A design review of a minibinder against an integrating conjugative element protein

The surface this binder covers is largely helical, with an intervening loop, and mixes aliphatic side chains and tyrosines with polar groups. It belongs to an integrating conjugative element protein from Thioalkalivibrio, of which the sequence here may be a single domain.

Target sequence: MIAMLLLVGISPASADPGQIEVFVTTGTTVSTTPADRRGIPIEIHHVDAVDRATEALSQGLPADPEAAAAIAQERLDARAHRDLEAAYDPLLRAYRLNIEQVPAIVFDGQAVVYGTTDLARGLREYERWRQ

Starting binder, 88 residues: MESEAQRRARLIIKLEAAEILVPEVVGGDPDVKERFSEALRRAARAFERRDPRARRRALQFLEIIFDEFGLDRGERRLLRAIFLSLLR

Backbone model:
């Protein structure tokens, strides 16, 4: 009964993760092509976003100490606070996922591959992990 | 390279950024906030003095606070990162 075997051989549910999150520092290149090719949503989190935001606020200060401090205080307005809060989002997401180091590739908020930004390699590791 | 004025202004900005994060990590408990504000002040003094012993003591004080309030591994890692940024 060959037809009976074909009916029982129902394909497994999708092997692909529902989402990928990559945690890196700014300046690390991540090719999204392996995820895009498979239609997997991907988000890249730059865990140094706060450092970059504080550095940007610190640019162009005068040599006079009193003037520089006054400008820094003026720059810390409501918009700067919102920008700093947003800049913490990558760190807070990493904290919630218990990410211990970067680079990290996270699949479905559950499986983590450390030490690479190569999504094709990460996907092969994910597939092995699921077995 | 960095003038004293630029260094002080950057410290002001870094301290404000740290103050924004603390409630997000540990909640709004006034006792926890006060203890972390004290730790941040110690870090700021170590930064201003360029004193390696003061920097080490500020980090040690941070670890005491972590134990005092029973912070988990992720909370400690995040707050350490902020303190190390300030002490840089």
């Amino acid at each position: 009964m060959i037809a009976m075997l074909l009916l029982v051989g129902i394909s497994p549910a999708s092997a692909d993760p529902g989402q990928i999150e990559v945690f890196v520092t700014t300046g690390t290149t991540v090719s999204t092509t392996p995820a895009d090719r498979r239609g997997i949503p991907i988000e890249i989190h730059h865990v140094d976003a706060v450092d970059r935001a504080t550095e940007a606020l610190s640019q162009g200060l005068p040599a006079d100490p009193e003037a520089a401090a006054a400008i820094a205080q003026e720059r810390l307005d409501a918009r700067a606070h919102r920008d700093l809060e947003a800049a913490y989002d990558p760190l807070l997401r990493a904290y919630r996922l218990n990410i211990e180091q970067v680079p990290a590739i996270v699949f479905d908020g559950q499986a983590v591959v450390y030490g690479t930004t190569d999504l094709a390699r990460g996907l092969r590791e994910y597939e092995r992990w699921r077995q | 390279m960095e003038s004293e004025a630029q260094r002080r202004a950057r410290l002001i900005i870094k301290l404000e950024a740290a103050e924004i994060l603390v409630p997000e990590v540990v909640g709004g408990d006034p006792d926890v906030k006060e203890r972390f504000s004290e730790a941040l002040r110690r870090a700021a003094r170590a930064f201003e003095r360029r004193d390696p012993r003061a920097r080490r003591r500020a980090l040690q004080f941070l670890e005491i606070i972590f134990d005092e309030f029973g912070l988990d591994r992720g909370e400690r890692r995040l707050l350490r990162a902020i303190f190390l940024s300030l002490l840089r």

The binder's first helix runs along the target from Pro65 past Thr54, Leu76 and His81 to Tyr88 and Leu92, while its fourth helix meets the target near Leu91 and Tyr95. All structures are computed, and so is every judgment of whether a replacement helps, harms or preserves binding; nothing is measured. Replacements are always in the binder, and the starting design is the first running best.

With alanine 18 to glutamate, predicted binding comes out far weaker than for the running best. The alanine, on the first helix, only grazes the target's Tyr88, and the candidate has no reliable modelled placement. There may be too little room here for a longer, charged side chain.

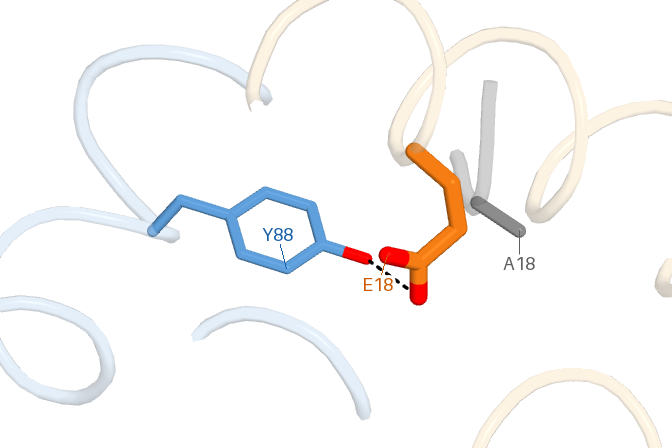
Alanine 18 to glutamate beside the target's Tyr88, with the old side chain gray, the new one orange and target residues blue. Throughout, dashed lines are the polar contacts of just the one model drawn; the text counts only contacts that most of the models share.

Aspartate 72 to leucine and arginine 77 to leucine in the binder: predicted to be a poorer binder than the running best. Asp72, in a loop, brushes the target's Tyr95, while Arg77, on the fourth helix, hydrogen-bonds to the backbone of its Ile99 and lies against Glu100. Leucine cannot make that bond, but the candidate's placement is uncertain and neither replacement can be singled out.

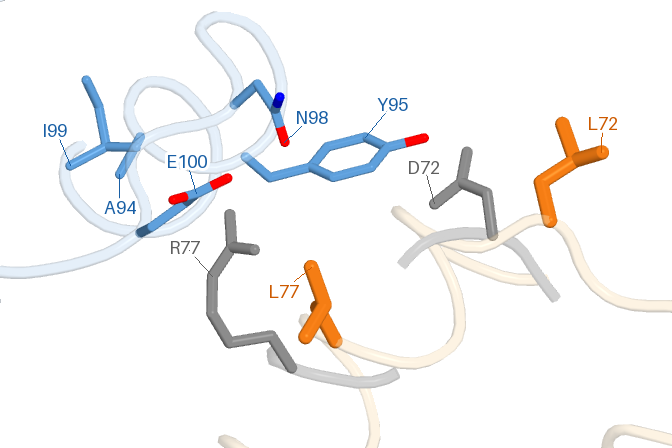
Aspartate 72 to leucine and arginine 77 to leucine, with the target's Tyr95, Ile99 and Glu100.

The computed verdict on glutamate 24 to leucine is greatly improved binding. The glutamate hardly reaches the target's Leu92, whereas leucine settles against both Tyr88 and Leu92. Covering these nonpolar surfaces with a hydrophobic side chain plausibly outweighs the lost contact between binder Arg10 and target Ser58. This candidate becomes the running best.

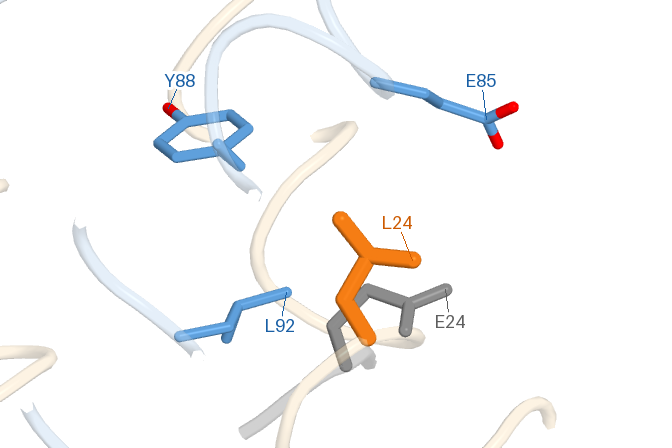
Glutamate 24 to leucine, with the target's Glu85, Tyr88 and Leu92.

The thing to know about leucine 21 to phenylalanine with glutamate 75 to glycine is that the pair is predicted to weaken the interaction greatly. Phenylalanine keeps the leucine's contact with the target's Tyr88 and adds Leu92, but glycine gives up the glutamate's contact with Tyr95. The ring may crowd its neighbors, or glycine may loosen the fourth helix. The running best stays.

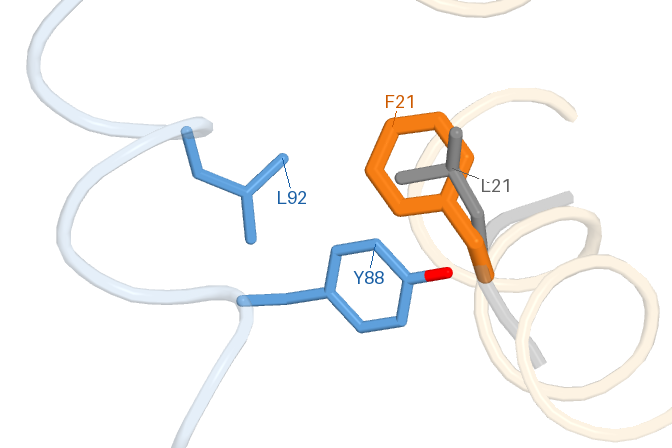
Leucine 21 to phenylalanine, with the target's Tyr88 and Leu92.

After leucine 78 to isoleucine, the binder is expected to bind much more loosely. The leucine rests against the target's Tyr95 from the fourth helix; isoleucine loses that contact and only skims Leu91 and Leu92. As the two are isomers, shape seems to matter here, with branching close to the backbone a poor fit.

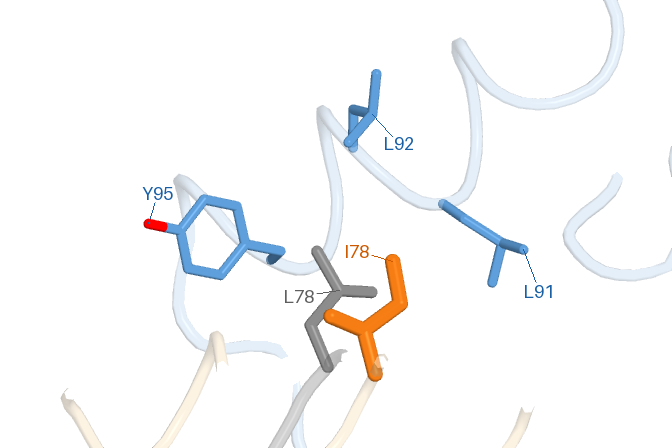
Leucine 78 to isoleucine, with the target's Leu91, Leu92 and Tyr95.

With arginine 8 to leucine and leucine 78 to lysine, modelled binding comes out far weaker than for the running best. Arg8 had lain against the target's Ala69 and Leu78 against its Tyr95, and now no dependable complex emerges. A charge on the hydrophobic patch by Tyr95 is a plausible cause, though losing the arginine may contribute.

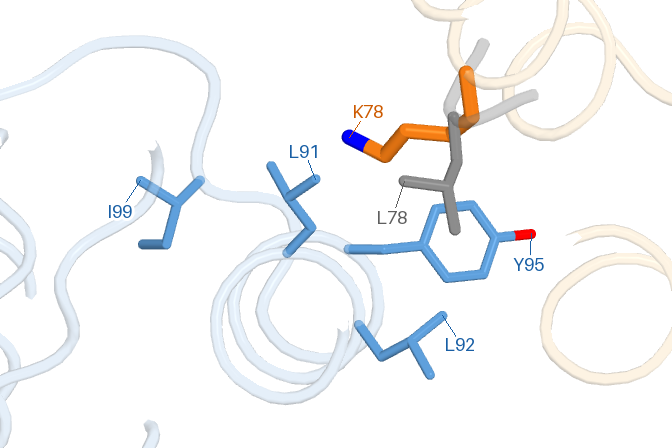
Leucine 78 to lysine, with the target's Leu91, Leu92, Tyr95 and Ile99.

Alanine 9 to tryptophan in the binder: expected to be a far poorer binder than the running best. The alanine lightly touches the target's Leu61, Ala68 and Ala72, and with tryptophan the binder cannot be placed with confidence. What looks like spare room is probably too shallow for so large a ring.

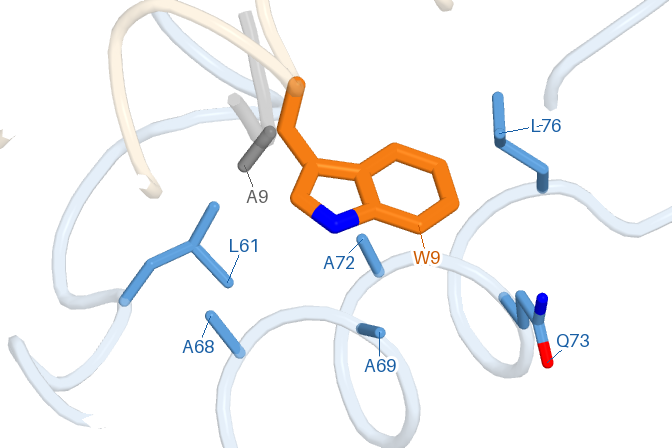
Alanine 9 to tryptophan, with the target's Leu61, Ala68 and Ala72.

The predicted verdict on serine 3 to threonine with alanine 5 to glycine is improved binding. Near the binder's amino terminus, threonine reaches the target's Ala63, which serine did not hold. Glycine trades the alanine's contacts with Ala63 and Pro65 for a backbone-to-backbone hydrogen bond with Ala63, and binder Arg8 gains Pro65. The pair may let this end sit closer to the target's loop, and both replacements enter the running best.

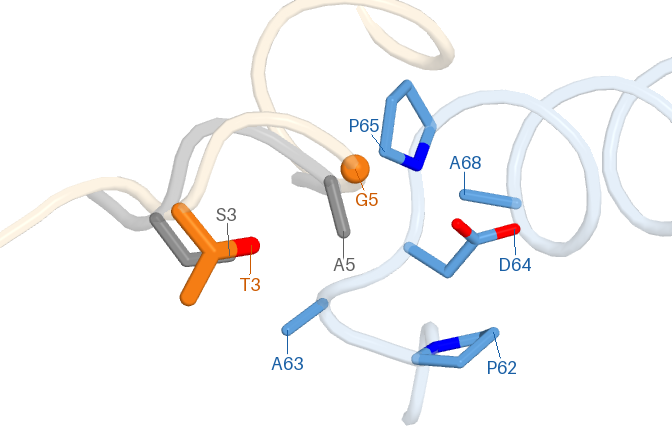
Serine 3 to threonine and alanine 5 to glycine, with the target's loop from Pro62 to Asp64 and the adjoining Pro65.

The thing to know about isoleucine 13 to leucine with leucine 24 to alanine is that together they weaken the modelled interaction. Midway along the first helix, residue 13 keeps the target's Thr54, Leu57 and Ala72 but exchanges Ser58 for Leu76. Alanine at 24 lets go of Glu85, Tyr88 and Leu92. The binder shifts, its Lys14 gaining a salt bridge to target Asp51 while its Ala9 and Ile12 lose contacts. Either replacement could be responsible.

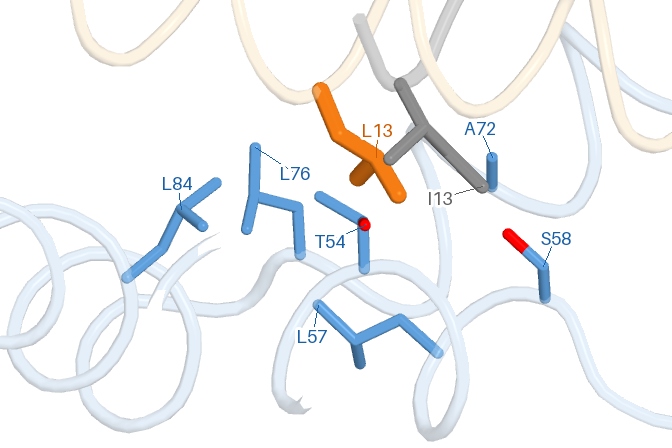
Isoleucine 13 to leucine, with the target's Thr54, Leu57, Ser58, Ala72 and Leu76.

After threonine 3 to serine and isoleucine 13 to leucine, the binder is predicted to bind more loosely. Serine still touches the target's Ala63, while residue 13 exchanges Ala72 for Leu76. Binder Ala9 again loses target Ala68, and binder Ile12 again loses Ala72. The repetition suggests that leucine at 13 unseats its neighbors, although it is never tested alone.

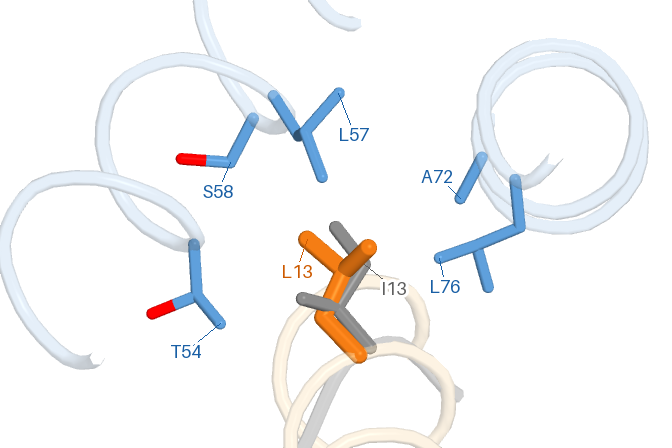
Isoleucine 13 to leucine, with the target's Thr54, Leu57, Ser58, Ala72 and Leu76.

With leucine 21 to aspartate, computed binding comes out far weaker than for the running best. Both side chains touch the target's Tyr88, but aspartate brings a charge that is probably costly to shield from water. Binder Ile20 also loses Tyr88 and binder Leu24 loses Glu85, and new contacts earlier in the helix do not appear to compensate.

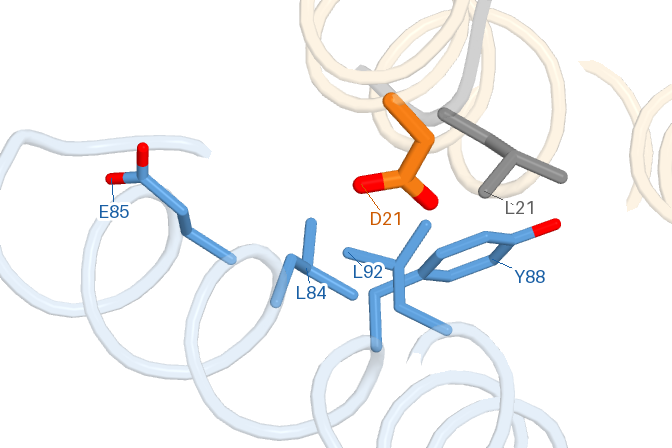
Leucine 21 to aspartate, with the target's Glu85, Tyr88 and Leu92.

Isoleucine 12 to leucine in the binder: predicted to be a poorer binder than the running best. Isoleucine fits against the target's Ala69, Ala72 and Gln73, whereas leucine makes only glancing contact with Gln73 and Leu76, suggesting a looser fit. The amino terminus also rearranges, forming hydrogen bonds to the target's loop through Thr3 and Gln6 but losing the Gly5 bond and contacts with target Pro65.

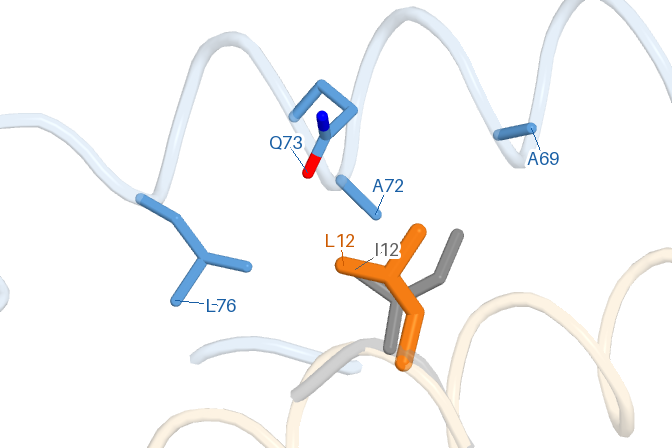
Isoleucine 12 to leucine, with the target's Ala69, Ala72, Gln73 and Leu76.

The modelled verdict on isoleucine 20 to leucine is reduced binding. Isoleucine spans the target's His81, Leu84, Glu85 and Tyr88; leucine retains only His81 and Leu84. The amino terminus rearranges as in the previous candidate. Isoleucine's branching seems better suited to covering this stretch of target helix.

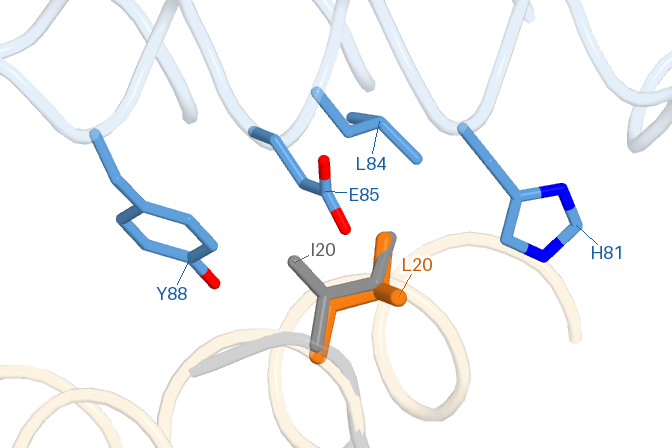
Isoleucine 20 to leucine, with the target's His81, Leu84, Glu85 and Tyr88.

The thing to know about isoleucine 20 to valine with leucine 78 to arginine is that the combination is expected to weaken the interaction sharply. Valine keeps all of the isoleucine's partners. Arginine stays against the target's Tyr95 and hydrogen-bonds to its backbone, but loses Leu91, and the same amino-terminal rearrangement appears. Charge at 78 is the likelier culprit, though valine is not cleared.

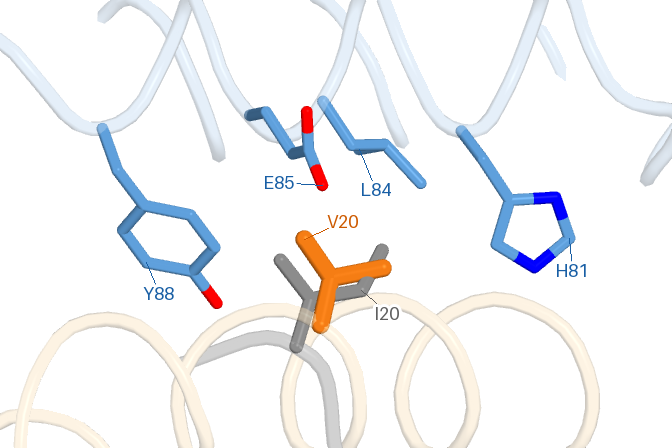
Isoleucine 20 to valine, with the target's His81, Leu84, Glu85 and Tyr88.

After isoleucine 13 to alanine and glutamate 48 to proline, the binder is predicted to bind much more loosely, and no trustworthy placement is found. Alanine is probably too short to fill the space among the target's Thr54, Leu57, Ser58 and Ala72. Glu48 has no lasting target contact, but proline could disrupt the binder's second helix, so the cause remains open.

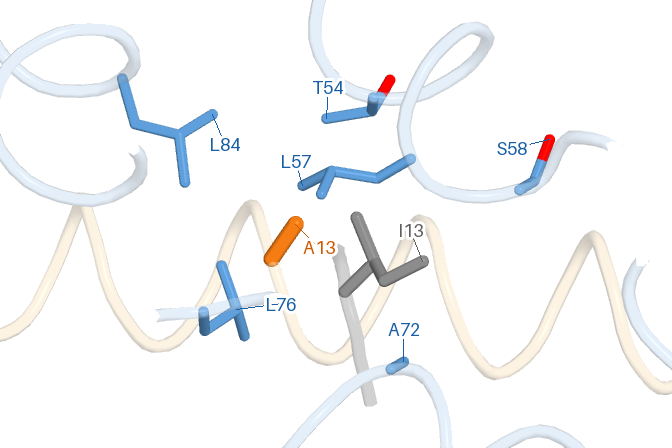
Isoleucine 13 to alanine, with the target's Thr54, Leu57, Ser58 and Ala72.

With glycine 5 to tryptophan and leucine 24 to arginine, predicted binding comes out far weaker than for the running best. Tryptophan leans on the target's Pro65, but the backbone bond to Ala63 disappears, along with contacts from binder Thr3, Glu4 and Arg8. Arginine forms a salt bridge with target Asp89 and a hydrogen bond to the Glu85 backbone, yet leaves Tyr88. The new polar bonds apparently cannot offset losses at both ends of the helix.

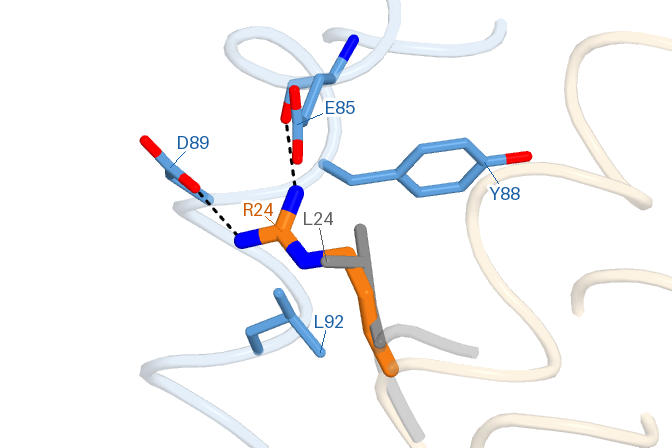
Leucine 24 to arginine, with the target's Glu85, Tyr88, Asp89 and Leu92.

Leucine 15 to glycine and leucine 78 to phenylalanine in the binder: expected to be a better binder than the running best. Residue 15 has no steady hold on the target before or after. Phenylalanine keeps the target's Leu91 and Tyr95 and adds Leu92, while binder Ile13 gains Leu76 and binder Lys14 hydrogen-bonds to Thr54. Fuller coverage by the ring is a natural explanation, though the glycine's share is unknown. Both replacements are carried forward.

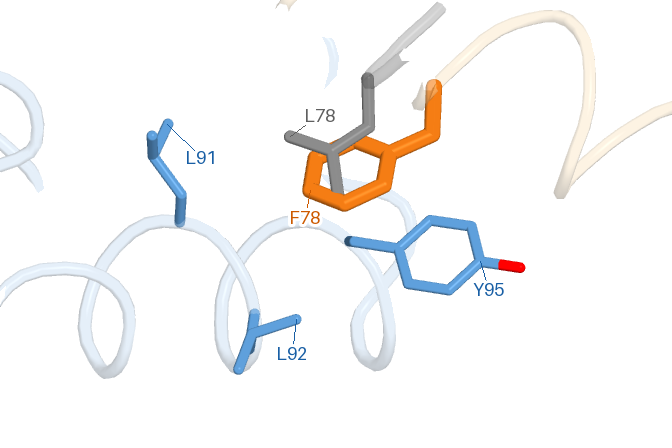
Leucine 78 to phenylalanine, with the target's Leu91, Leu92 and Tyr95.

The computed verdict on glutamate 16 to isoleucine with alanine 18 to glycine is essentially unchanged binding. Isoleucine keeps the glutamate's contacts with the target's Leu76 and His81 but not its hydrogen bond to His81, and binder Ile12 loses Ala72. Glycine, like alanine, just brushes Tyr88. The hydrogen bond may be dispensable, or the effects may cancel. The running best is retained.

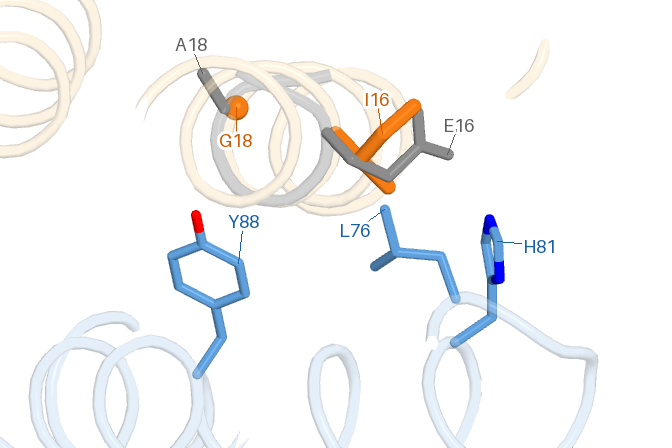
Glutamate 16 to isoleucine and alanine 18 to glycine, with the target's Leu76, His81 and Tyr88.

The thing to know about lysine 14 to threonine is that it leaves the predicted interaction about where it was. Threonine still touches the target's Thr54, but lacks the lysine's hydrogen bond to it and the salt bridge to Asp51. Those bonds may add little because water competes for them. Lysine stays.

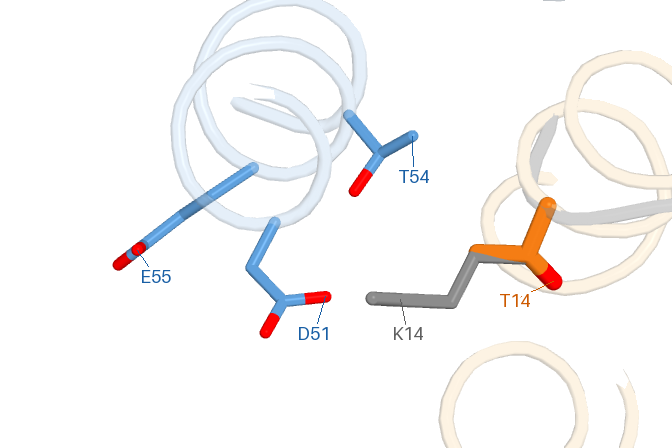
Lysine 14 to threonine, with the target's Asp51, Thr54 and Glu55.

The best design overall carries serine 3 to threonine, alanine 5 to glycine, leucine 15 to glycine, glutamate 24 to leucine and leucine 78 to phenylalanine. It is predicted to bind far better than the starting design, with a confidently modelled interface.

Final sequence: METEGQRRARLIIKGEAAEILVPLVVGGDPDVKERFSEALRRAARAFERRDPRARRRALQFLEIIFDEFGLDRGERRFLRAIFLSLLR

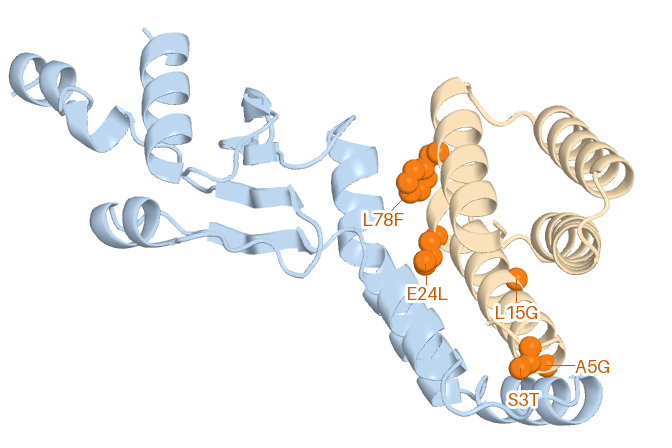
The whole final complex, with the target pale blue, the binder pale orange and side chains that differ from the start as orange spheres.

For this target, the predictions favor closely fitted hydrophobic side chains. Binder positions 12, 13 and 20 do best with isoleucine, facing the target's Ala69 and Ala72, its Thr54 and Leu57, and its His81 to Tyr88 stretch respectively. Leucine suits 21 and 24 against Tyr88, with 24 also covering Leu92, and phenylalanine suits 78 against Leu91, Leu92 and Tyr95. Small residues are favored at 9 and 18, and threonine 3 with glycine 5 at the target's Ala63 loop. The evidence for 3, 5, 13 and 78's ring comes from paired replacements.

The predictions argue against bulk at 9, charge at 18, 21, 24 or 78, and treating leucine and isoleucine as interchangeable. Positions 14 and 16 look more forgiving, and in these models a new salt bridge or hydrogen bond is no dependable substitute for hydrophobic fit.